User: My target is an HMA domain-containing protein from Alphaproteobacteria, possibly just one domain of it, and my starting design is a 78-residue minibinder.

Target: MTTSARETIEFKIEGMDCAHCVSTIEKAVGALSGVEAVKVSLTDNSAIVRLDPSQISQDAVFEAVEDAGYDVPR

Starting design: NLIKINEKEYKIIKKILRKIIKKILPIIKKILYKIFKYLGGGSPEEIEERVNYMVHIMRMRMMYRMMMMLEEMMEEAN

This is the structural model for those sequences.
């Protein structure tokens, strides 16, 4: 059992069409302070992110994905 | 000597430019598909893979250049 409060979010990402897209998004999101883990699925067109809500919000994660050049539909 | 922007303007302009880039990339994809089909052919799947890789490279380059330009404009204002 983890000892820290963590939040897991799942969201769709549009514009991913190759494996390089996955690596780019994982690096951009994983570099954010407060993000513990990121997994991006090309087949599901989605990502799952575990974060510490005291350090970072889901909006900041979405912004990082869009800054990398992909779209997060809301 | 260049256009100066503050933080609010930076965020607004960044969102607009991201939308413009997102609209341009599908157009570029269609053009690249025609070029690669003309130059070498291959299966539709092979052509699409080459096109998708090129679009990925172009997306990264366009986003990088946009971010560098906007950061220079905001740094001069501060």
């Amino acid at each position: 059992m983890t000892t820290s409060a963590r939040e897991t979010i799942e969201f769709k990402i549009e514009g991913m069409d190759c494996a390089h897209c996955v690596s780019t998004i994982e690096k951009a999101v994983g570099a954010l302070s407060g993000v513990e883990a990121v997994k991006v699925s090309l087949t599901d067109n989605s990502a799952i992110v575990r974060l510490d809500p005291s350090q970072i919000s889901q909006d900041a994660v979405f912004e990082a994905v869009e800054d990398a050049g992909y779209d997060v539909p809301r | 000597n260049l256009i100066k922007i503050n933080e609010k303007e930076y965020k607004i302009i960044k969102k607009i430019l991201r939308k413009i880039i997102k609209k341009i990339l599908p157009i570029i994809k269609k053009i690249l598909y025609k070029i690669f089909k003309y130059l070498g052919g291959g299966s539709p799947e092979e052509i699409e893979e080459r096109v998708n890789y090129m679009v990925h490279i172009m997306r990264m380059r366009m986003m990088y250049r946009m971010m560098m330009m906007l950061e220079e404009m905001m740094e001069e204002a501060n």

How does the design sit on the target?

Reply: It uses two helices. On helix 1, Lys14 forms salt bridges with the target's Glu63 and Asp67, Arg18 with Glu63, Glu66 and Asp67, and Lys22 with Asp71.

On helix 2, Asn52 rests against the target's Asp17, and Tyr53 against His20. The binder's His56 lies over Cys18, His20 and Cys21 and hydrogen-bonds to Tyr70. Its Arg59 reaches the target's loops at Gly15 and Gly69, and its Met63 covers Asp67, Ala68 and Gly69.

All structures and binding outcomes here are computed rather than measured.

User: What does Glu76Arg do, in the loop at the binder's C-terminal end?

Reply: Predicted binding stays about the same. Neither glutamate nor arginine keeps up any contact with the target, which probably explains why reversing the charge matters so little. The starting sequence remains the working design, the one that each new swap is made on.

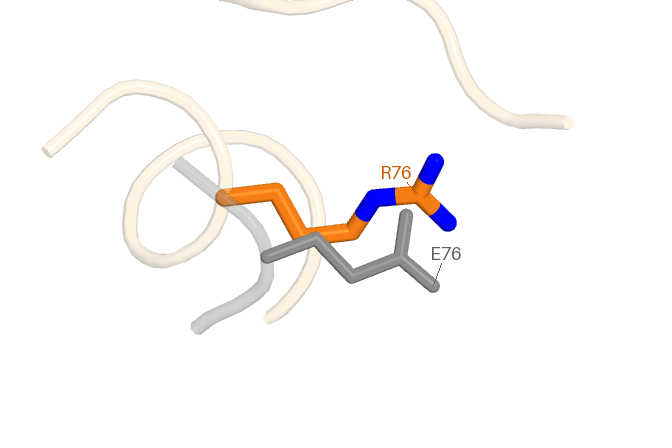
Glu76Arg, with the old side chain gray and the new one orange; target residues are blue in close-ups, but none is near enough to appear here. The close-ups each come from a single predicted structure, whose polar contacts are dashed; the text goes by what most predictions agree on, which may be fewer bonds.

User: What about Arg59His, on helix 2?

Reply: This variant is predicted to bind far more weakly. Arg59 hydrogen-bonds to the backbone of the target's Gly15 and Gly69 while lying against Gly69 and Tyr70. With histidine, the binder cannot be placed reliably. Arginine is long and ends in a broad group of hydrogen-bond donors, so the shorter histidine plausibly fails to span the two loops. The swap is dropped.

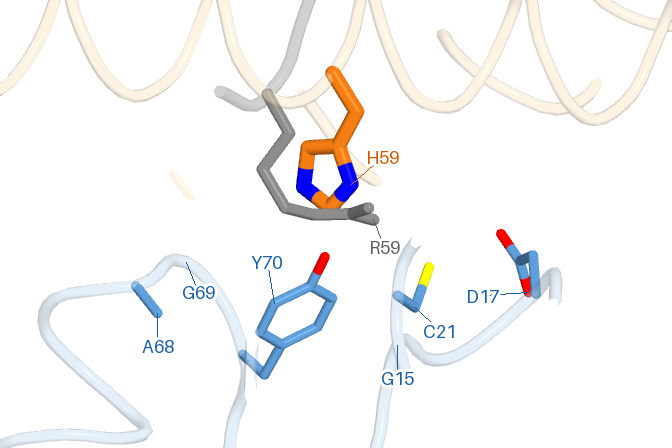
Arg59His, shown with target residues including Gly15, Gly69 and Tyr70.

User: And Arg18Met on helix 1 together with Arg59Leu?

Reply: The pair makes a much poorer predicted binder. Methionine cannot form Arg18's salt bridges to the target's Glu63, Glu66 and Asp67, and a leucine side chain cannot supply Arg59's hydrogen bonds. No dependable bound arrangement emerges, and this variant alone cannot divide the blame. Both arginines stay.

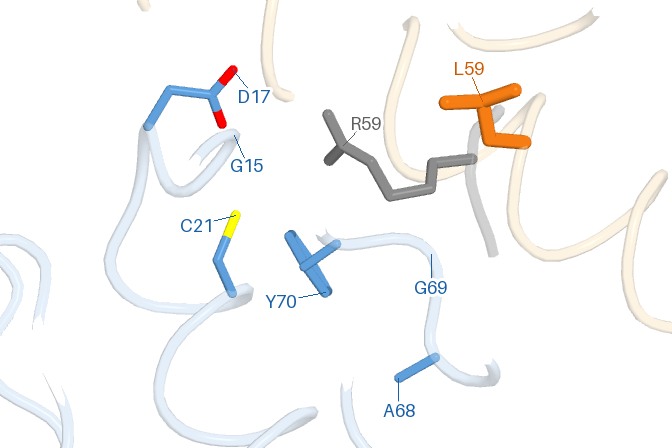
Arg59Leu near the target's Gly15, Gly69 and Tyr70, with the variant laid onto the earlier design's pose.

User: What happens with Arg59Leu alone?

Reply: It too is predicted to weaken binding greatly, so losing Arg59 is enough even with Arg18 present. The variant has no clear placement on the target. Leucine offers nonpolar surface but no donors for the backbone of the target's Gly15 and Gly69. Taken with the histidine result, this suggests that the site needs both reach and hydrogen bonding. The working design is unchanged.

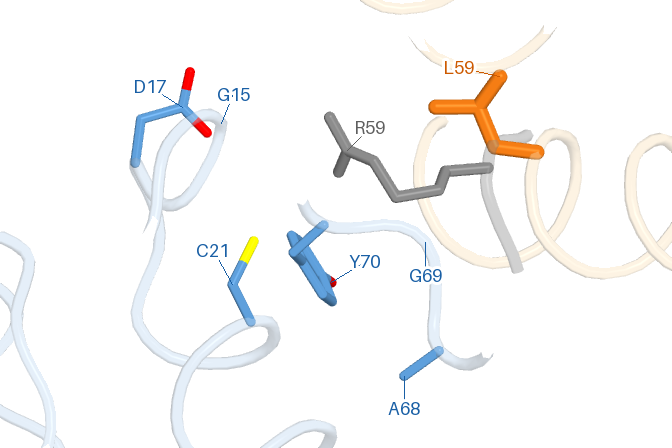
Arg59Leu, with the target's Gly15, Gly69 and Tyr70 among the residues drawn.

User: How does Met67His fare, farther along helix 2?

Reply: It is predicted to bind more tightly. Met67 has no lasting contact with the target, whereas histidine leans against the target's Asp67 and hydrogen-bonds to its backbone. A compact ring bearing polar nitrogens seems to suit this spot better than flexible methionine, whose side chain cannot donate such a bond. His67 joins the working design.

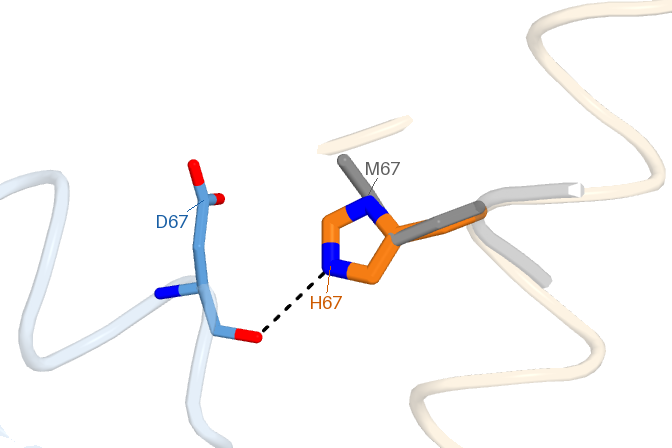
Met67His on the binder, beside the target's Asp67.

User: What about Lys15Glu on helix 1 with Val55Glu on helix 2?

Reply: Together they are predicted to weaken binding sharply. Neither original residue is in steady contact with the target, and the variant's position is too uncertain to read, so contacts do not explain the result. Adding negative charge against an acidic target may be costly, or the binder's own helices may be disturbed. Neither swap is isolated, and neither is kept.

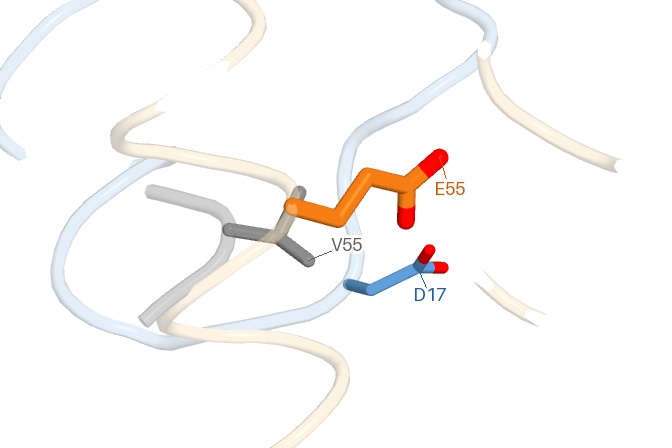
Val55Glu, shown with the target's Asp17.

User: What does Lys29Phe do, on helix 1?

Reply: The result is a far poorer predicted binder. In the working design, Lys29 forms a salt bridge with Asp17 in a target loop. Phenylalanine has no charge to offer, and the variant finds no convincing bound position. That charge pair may help hold this part of the binder in place. Lys29 stays.

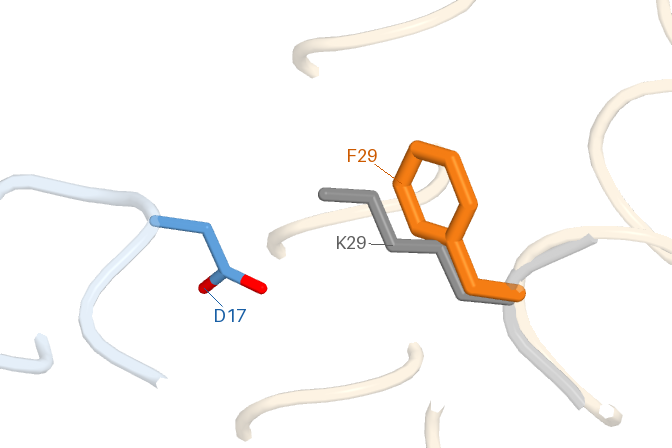
Lys29Phe beside the target's Asp17, with the variant overlaid on the earlier design's pose.

User: And Lys22Phe, on the same helix?

Reply: This swap is predicted to strengthen binding. Lys22 touches the target's Asp71 and pairs with its charge. Phenylalanine gives up the salt bridge but spreads across Glu66, Gly69, Tyr70 and Asp71. Glycine leaves the backbone accessible, and a flat ring probably covers that surface better than lysine does.

Packing also appears elsewhere: the binder's Lys14, Arg59 and Met60 settle against the target's Asp67, Gly15 and Tyr70, respectively. The working design now carries Phe22 and His67.

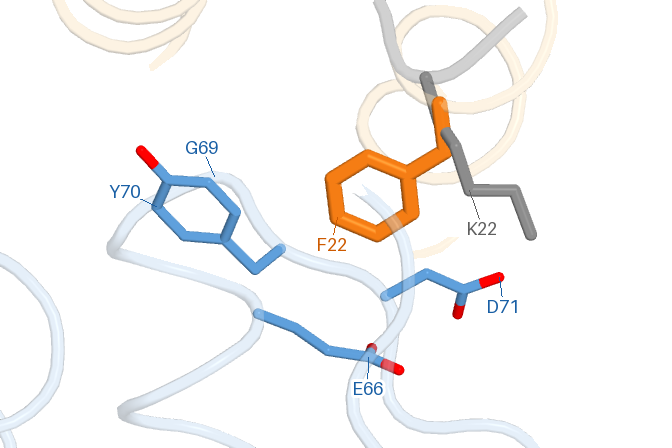
Lys22Phe, with the target's Glu66, Gly69, Tyr70 and Asp71.

User: What comes of Arg18Glu with Lys19Met, both on helix 1?

Reply: That variant is predicted to bind more weakly. Arg18's salt bridges to the target's Glu63, Glu66 and Asp67 disappear. The new glutamate still touches Glu66, but puts negative charge close to it and to Asp67. Binder position 19 stays out of steady contact as either residue.

The binder's Lys15 picks up a salt bridge to Glu66, while its Lys14 loses packing against Asp67. The charge reversal at 18 is the likelier cause, though it is not tested alone. Both swaps are set aside.

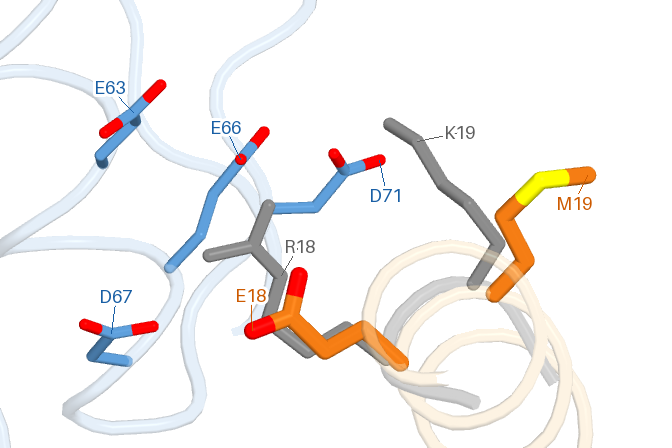
Arg18Glu and Lys19Met, with the target's Glu63, Glu66, Asp67 and Asp71.

User: How about Lys14Met, one helical turn earlier?

Reply: It is predicted to bind much more weakly. Lys14 both lies against the target's Asp67 and forms a salt bridge with it. Methionine is similarly long but neutral, and leaves no trustworthy picture of the complex. This points to the charge as the important feature, and Lys14 is retained.

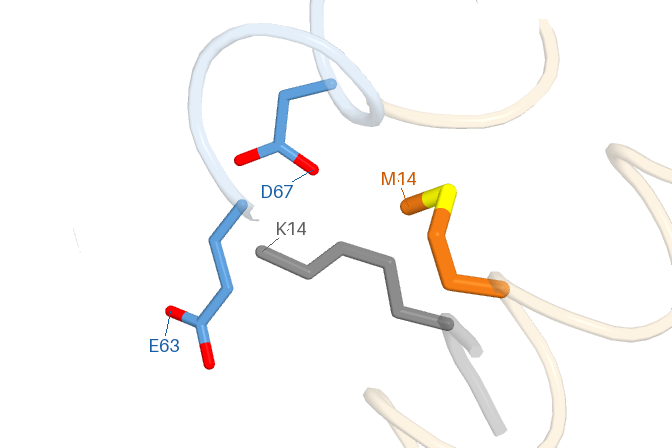
Lys14Met, shown with the target's Glu63 and Asp67.

User: How does Lys29Leu on helix 1 fare together with His56Tyr on helix 2?

Reply: The combination gives a much poorer predicted binder. Leucine cannot keep Lys29's salt bridge to the target's Asp17, and tyrosine replaces a histidine that touches Cys18 and His20 and hydrogen-bonds to Tyr70. The new contacts cannot be read reliably. The Lys29Phe result makes the lost charge a suspect, but these swaps are not separated, and the pair is dropped.

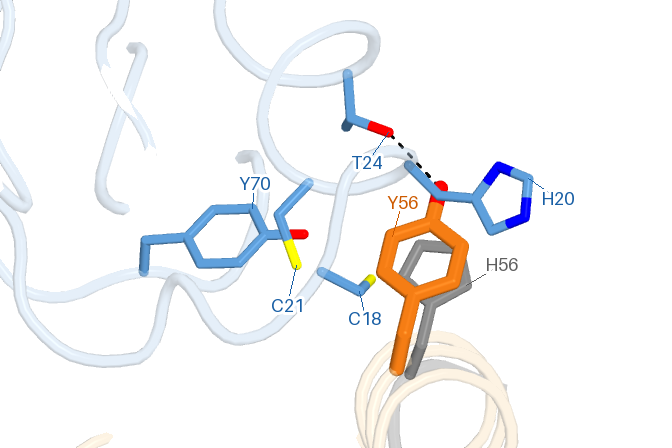
His56Tyr, with the target's Cys18, His20, Cys21, Thr24 and Tyr70.

User: What does Met63Tyr do, on helix 2?

Reply: It leaves predicted binding essentially unchanged. In the working design, Met63 touches the target's Asp67 and Gly69, while tyrosine keeps only Gly69. The binder's Phe22 trades the target's Glu66 and Gly69 for Glu14 and Gly15, and Arg59 loses its packing against Gly15.

Methionine and tyrosine are both uncharged and offer a sizeable nonpolar surface, which may be why either can lie over Gly69. The interface appears to accommodate the ring by rearranging, with no net benefit, so Met63 stays.

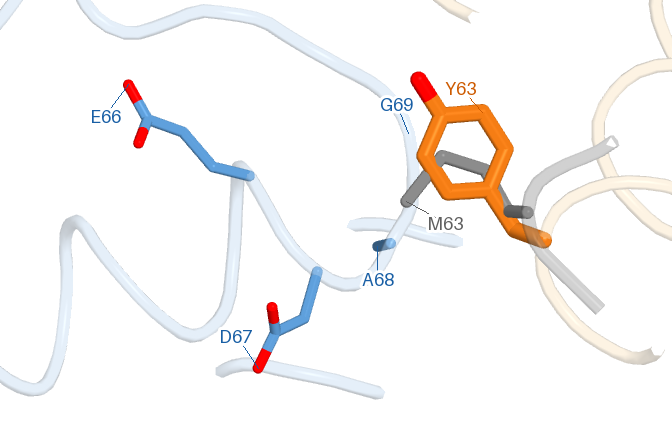
Met63Tyr, with the target's Glu66, Asp67, Ala68 and Gly69.

User: And Met63Arg?

Reply: Arginine here is predicted to weaken binding severely. Methionine's contacts with the target's Asp67 and Gly69 give way to a complex with no well-defined arrangement. Since tyrosine is tolerated, bulk alone is an unlikely cause. Enclosing a charge at this spot may be costly despite the acids nearby. The working design keeps Met63.

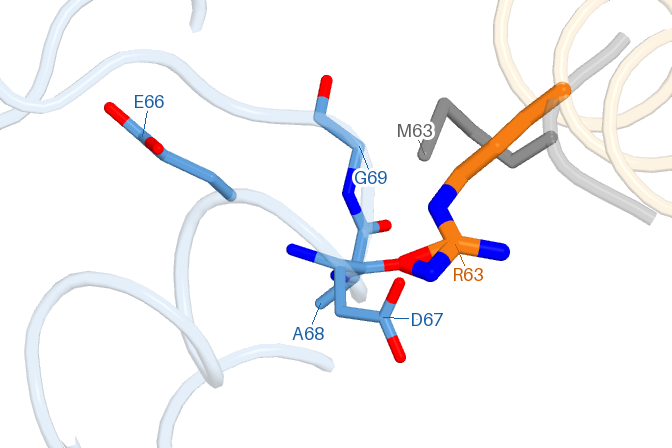
Met63Arg, beside the target's Glu66, Asp67, Ala68 and Gly69.

User: What about His56Tyr with Met60Gln, both on helix 2?

Reply: This pair makes a better predicted binder. Tyr56 keeps histidine's contacts with the target's Cys18 and His20, adds Cys21, and hydrogen-bonds to Thr24 instead of Tyr70. Gln60 supplies a hydrogen bond to Tyr70, which Met60 only rests against. The binder's Met63 also gains contact with Ala68.

The swaps may complement each other, with glutamine taking over the partner that histidine leaves, but neither can be credited alone. Tyr56 is evidently acceptable in this company, which adds to the suspicion of Lys29Leu earlier. Both Tyr56 and Gln60 enter the working design.

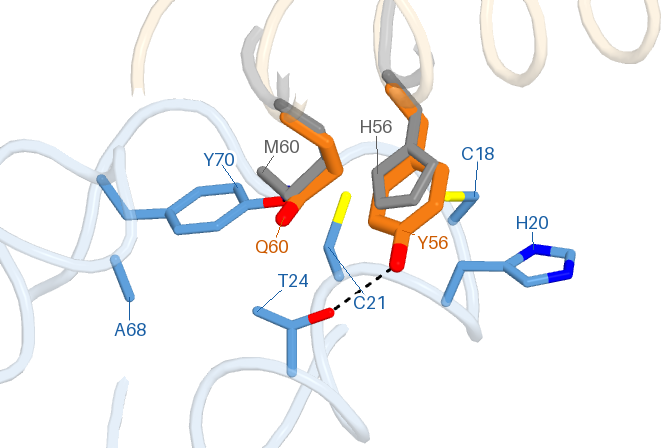
His56Tyr and Met60Gln, with the target's Cys18, His20, Cys21, Thr24, Ala68 and Tyr70.

User: What happens with Phe22Ser, back on helix 1?

Reply: The variant is predicted to bind far more weakly. Phenylalanine covers the target's Glu66, Gly69, Tyr70 and Asp71, while the much smaller serine holds on to none of them. The binder also loses Lys14's packing against Asp67, Arg59's against Gly15, and Gln60's hydrogen bond to Tyr70. A large side chain here seems to help seat both helices. Phe22 stays.

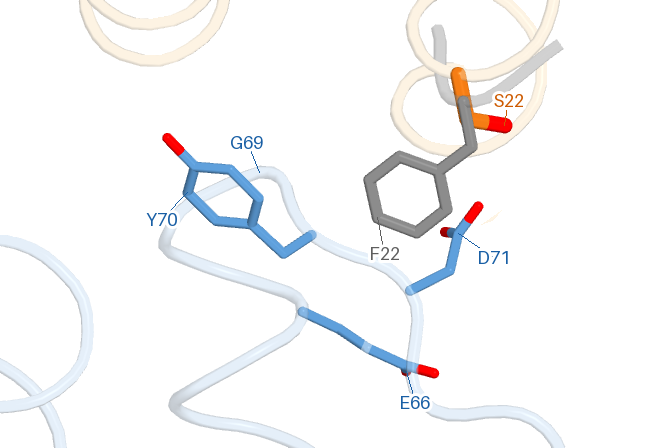
Phe22Ser, shown with the target's Glu66, Gly69, Tyr70 and Asp71.

User: And Lys14His?

Reply: It is a much poorer predicted binder. Histidine still touches the target's Asp67 but lacks lysine's salt bridge. The binder's Arg18 also loses its bridges to Glu63 and Asp67, and Phe22 its contact with Glu66. Histidine is mostly uncharged at neutral pH, so this agrees with Lys14Met in suggesting a need for positive charge. The swap is not kept.

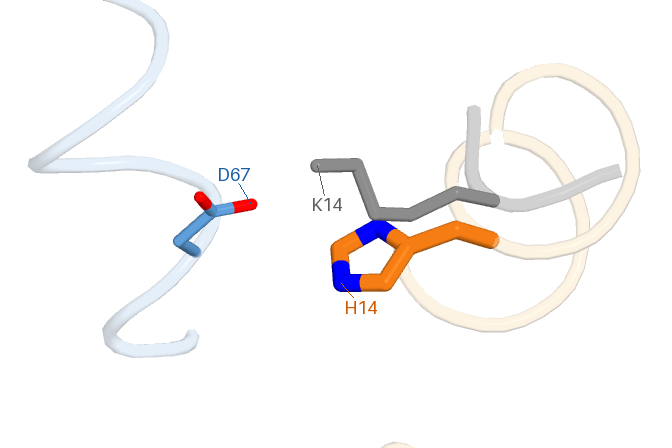
Lys14His, beside the target's Asp67.

User: What does Lys15Arg do, next door?

Reply: Predicted binding hardly moves. Lys15 only grazes the target's Glu63, and arginine forms a salt bridge with it, but the binder's Gln60 loses its hydrogen bond to Tyr70. The changes may offset each other, or the extra bridge may be worth little. Lys15 remains.

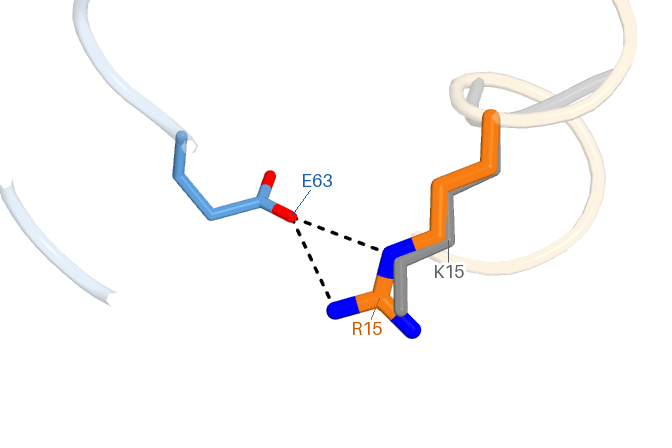
Lys15Arg, shown with the target's Glu63.

User: Which design comes out best overall?

Reply: The one carrying Lys22Phe, His56Tyr, Met60Gln and Met67His. It is predicted to bind far more tightly than the starting design, and its interface is modelled with confidence.

Final design: NLIKINEKEYKIIKKILRKIIFKILPIIKKILYKIFKYLGGGSPEEIEERVNYMVYIMRQRMMYRMHMMLEEMMEEAN

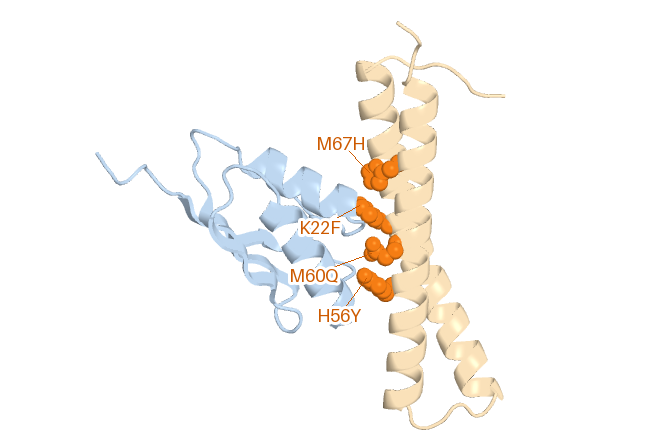
The whole final complex, with the target pale blue, the binder pale orange and the side chains that differ from the start as orange spheres.

User: So what does this target want from a binder?

Reply: On helix 1, the predictions favor positive charges facing the target's acids: Lys14 at Asp67, Arg18 at Glu63, Glu66 and Asp67, and Lys29 at Asp17. Between them, they favor a phenylalanine ring at 22, covering the target's surface around Gly69 and Tyr70.

On helix 2, they favor Arg59 for bonding to the backbone of the target's Gly15 and Gly69, Tyr56 and Gln60 together for hydrogen bonds to Thr24 and Tyr70, and His67 for the backbone of Asp67. Binder position 63 suits an uncharged residue such as methionine or tyrosine. Asn52 and Tyr53 meet the target's Asp17 and His20, though no variant tests them.

The predictions argue against removing the binder's charge at 14 or 29, replacing Arg59, shrinking 22 to serine or putting arginine at 63. Less certainly, because those swaps come in pairs, they also argue against adding glutamates near this acidic face.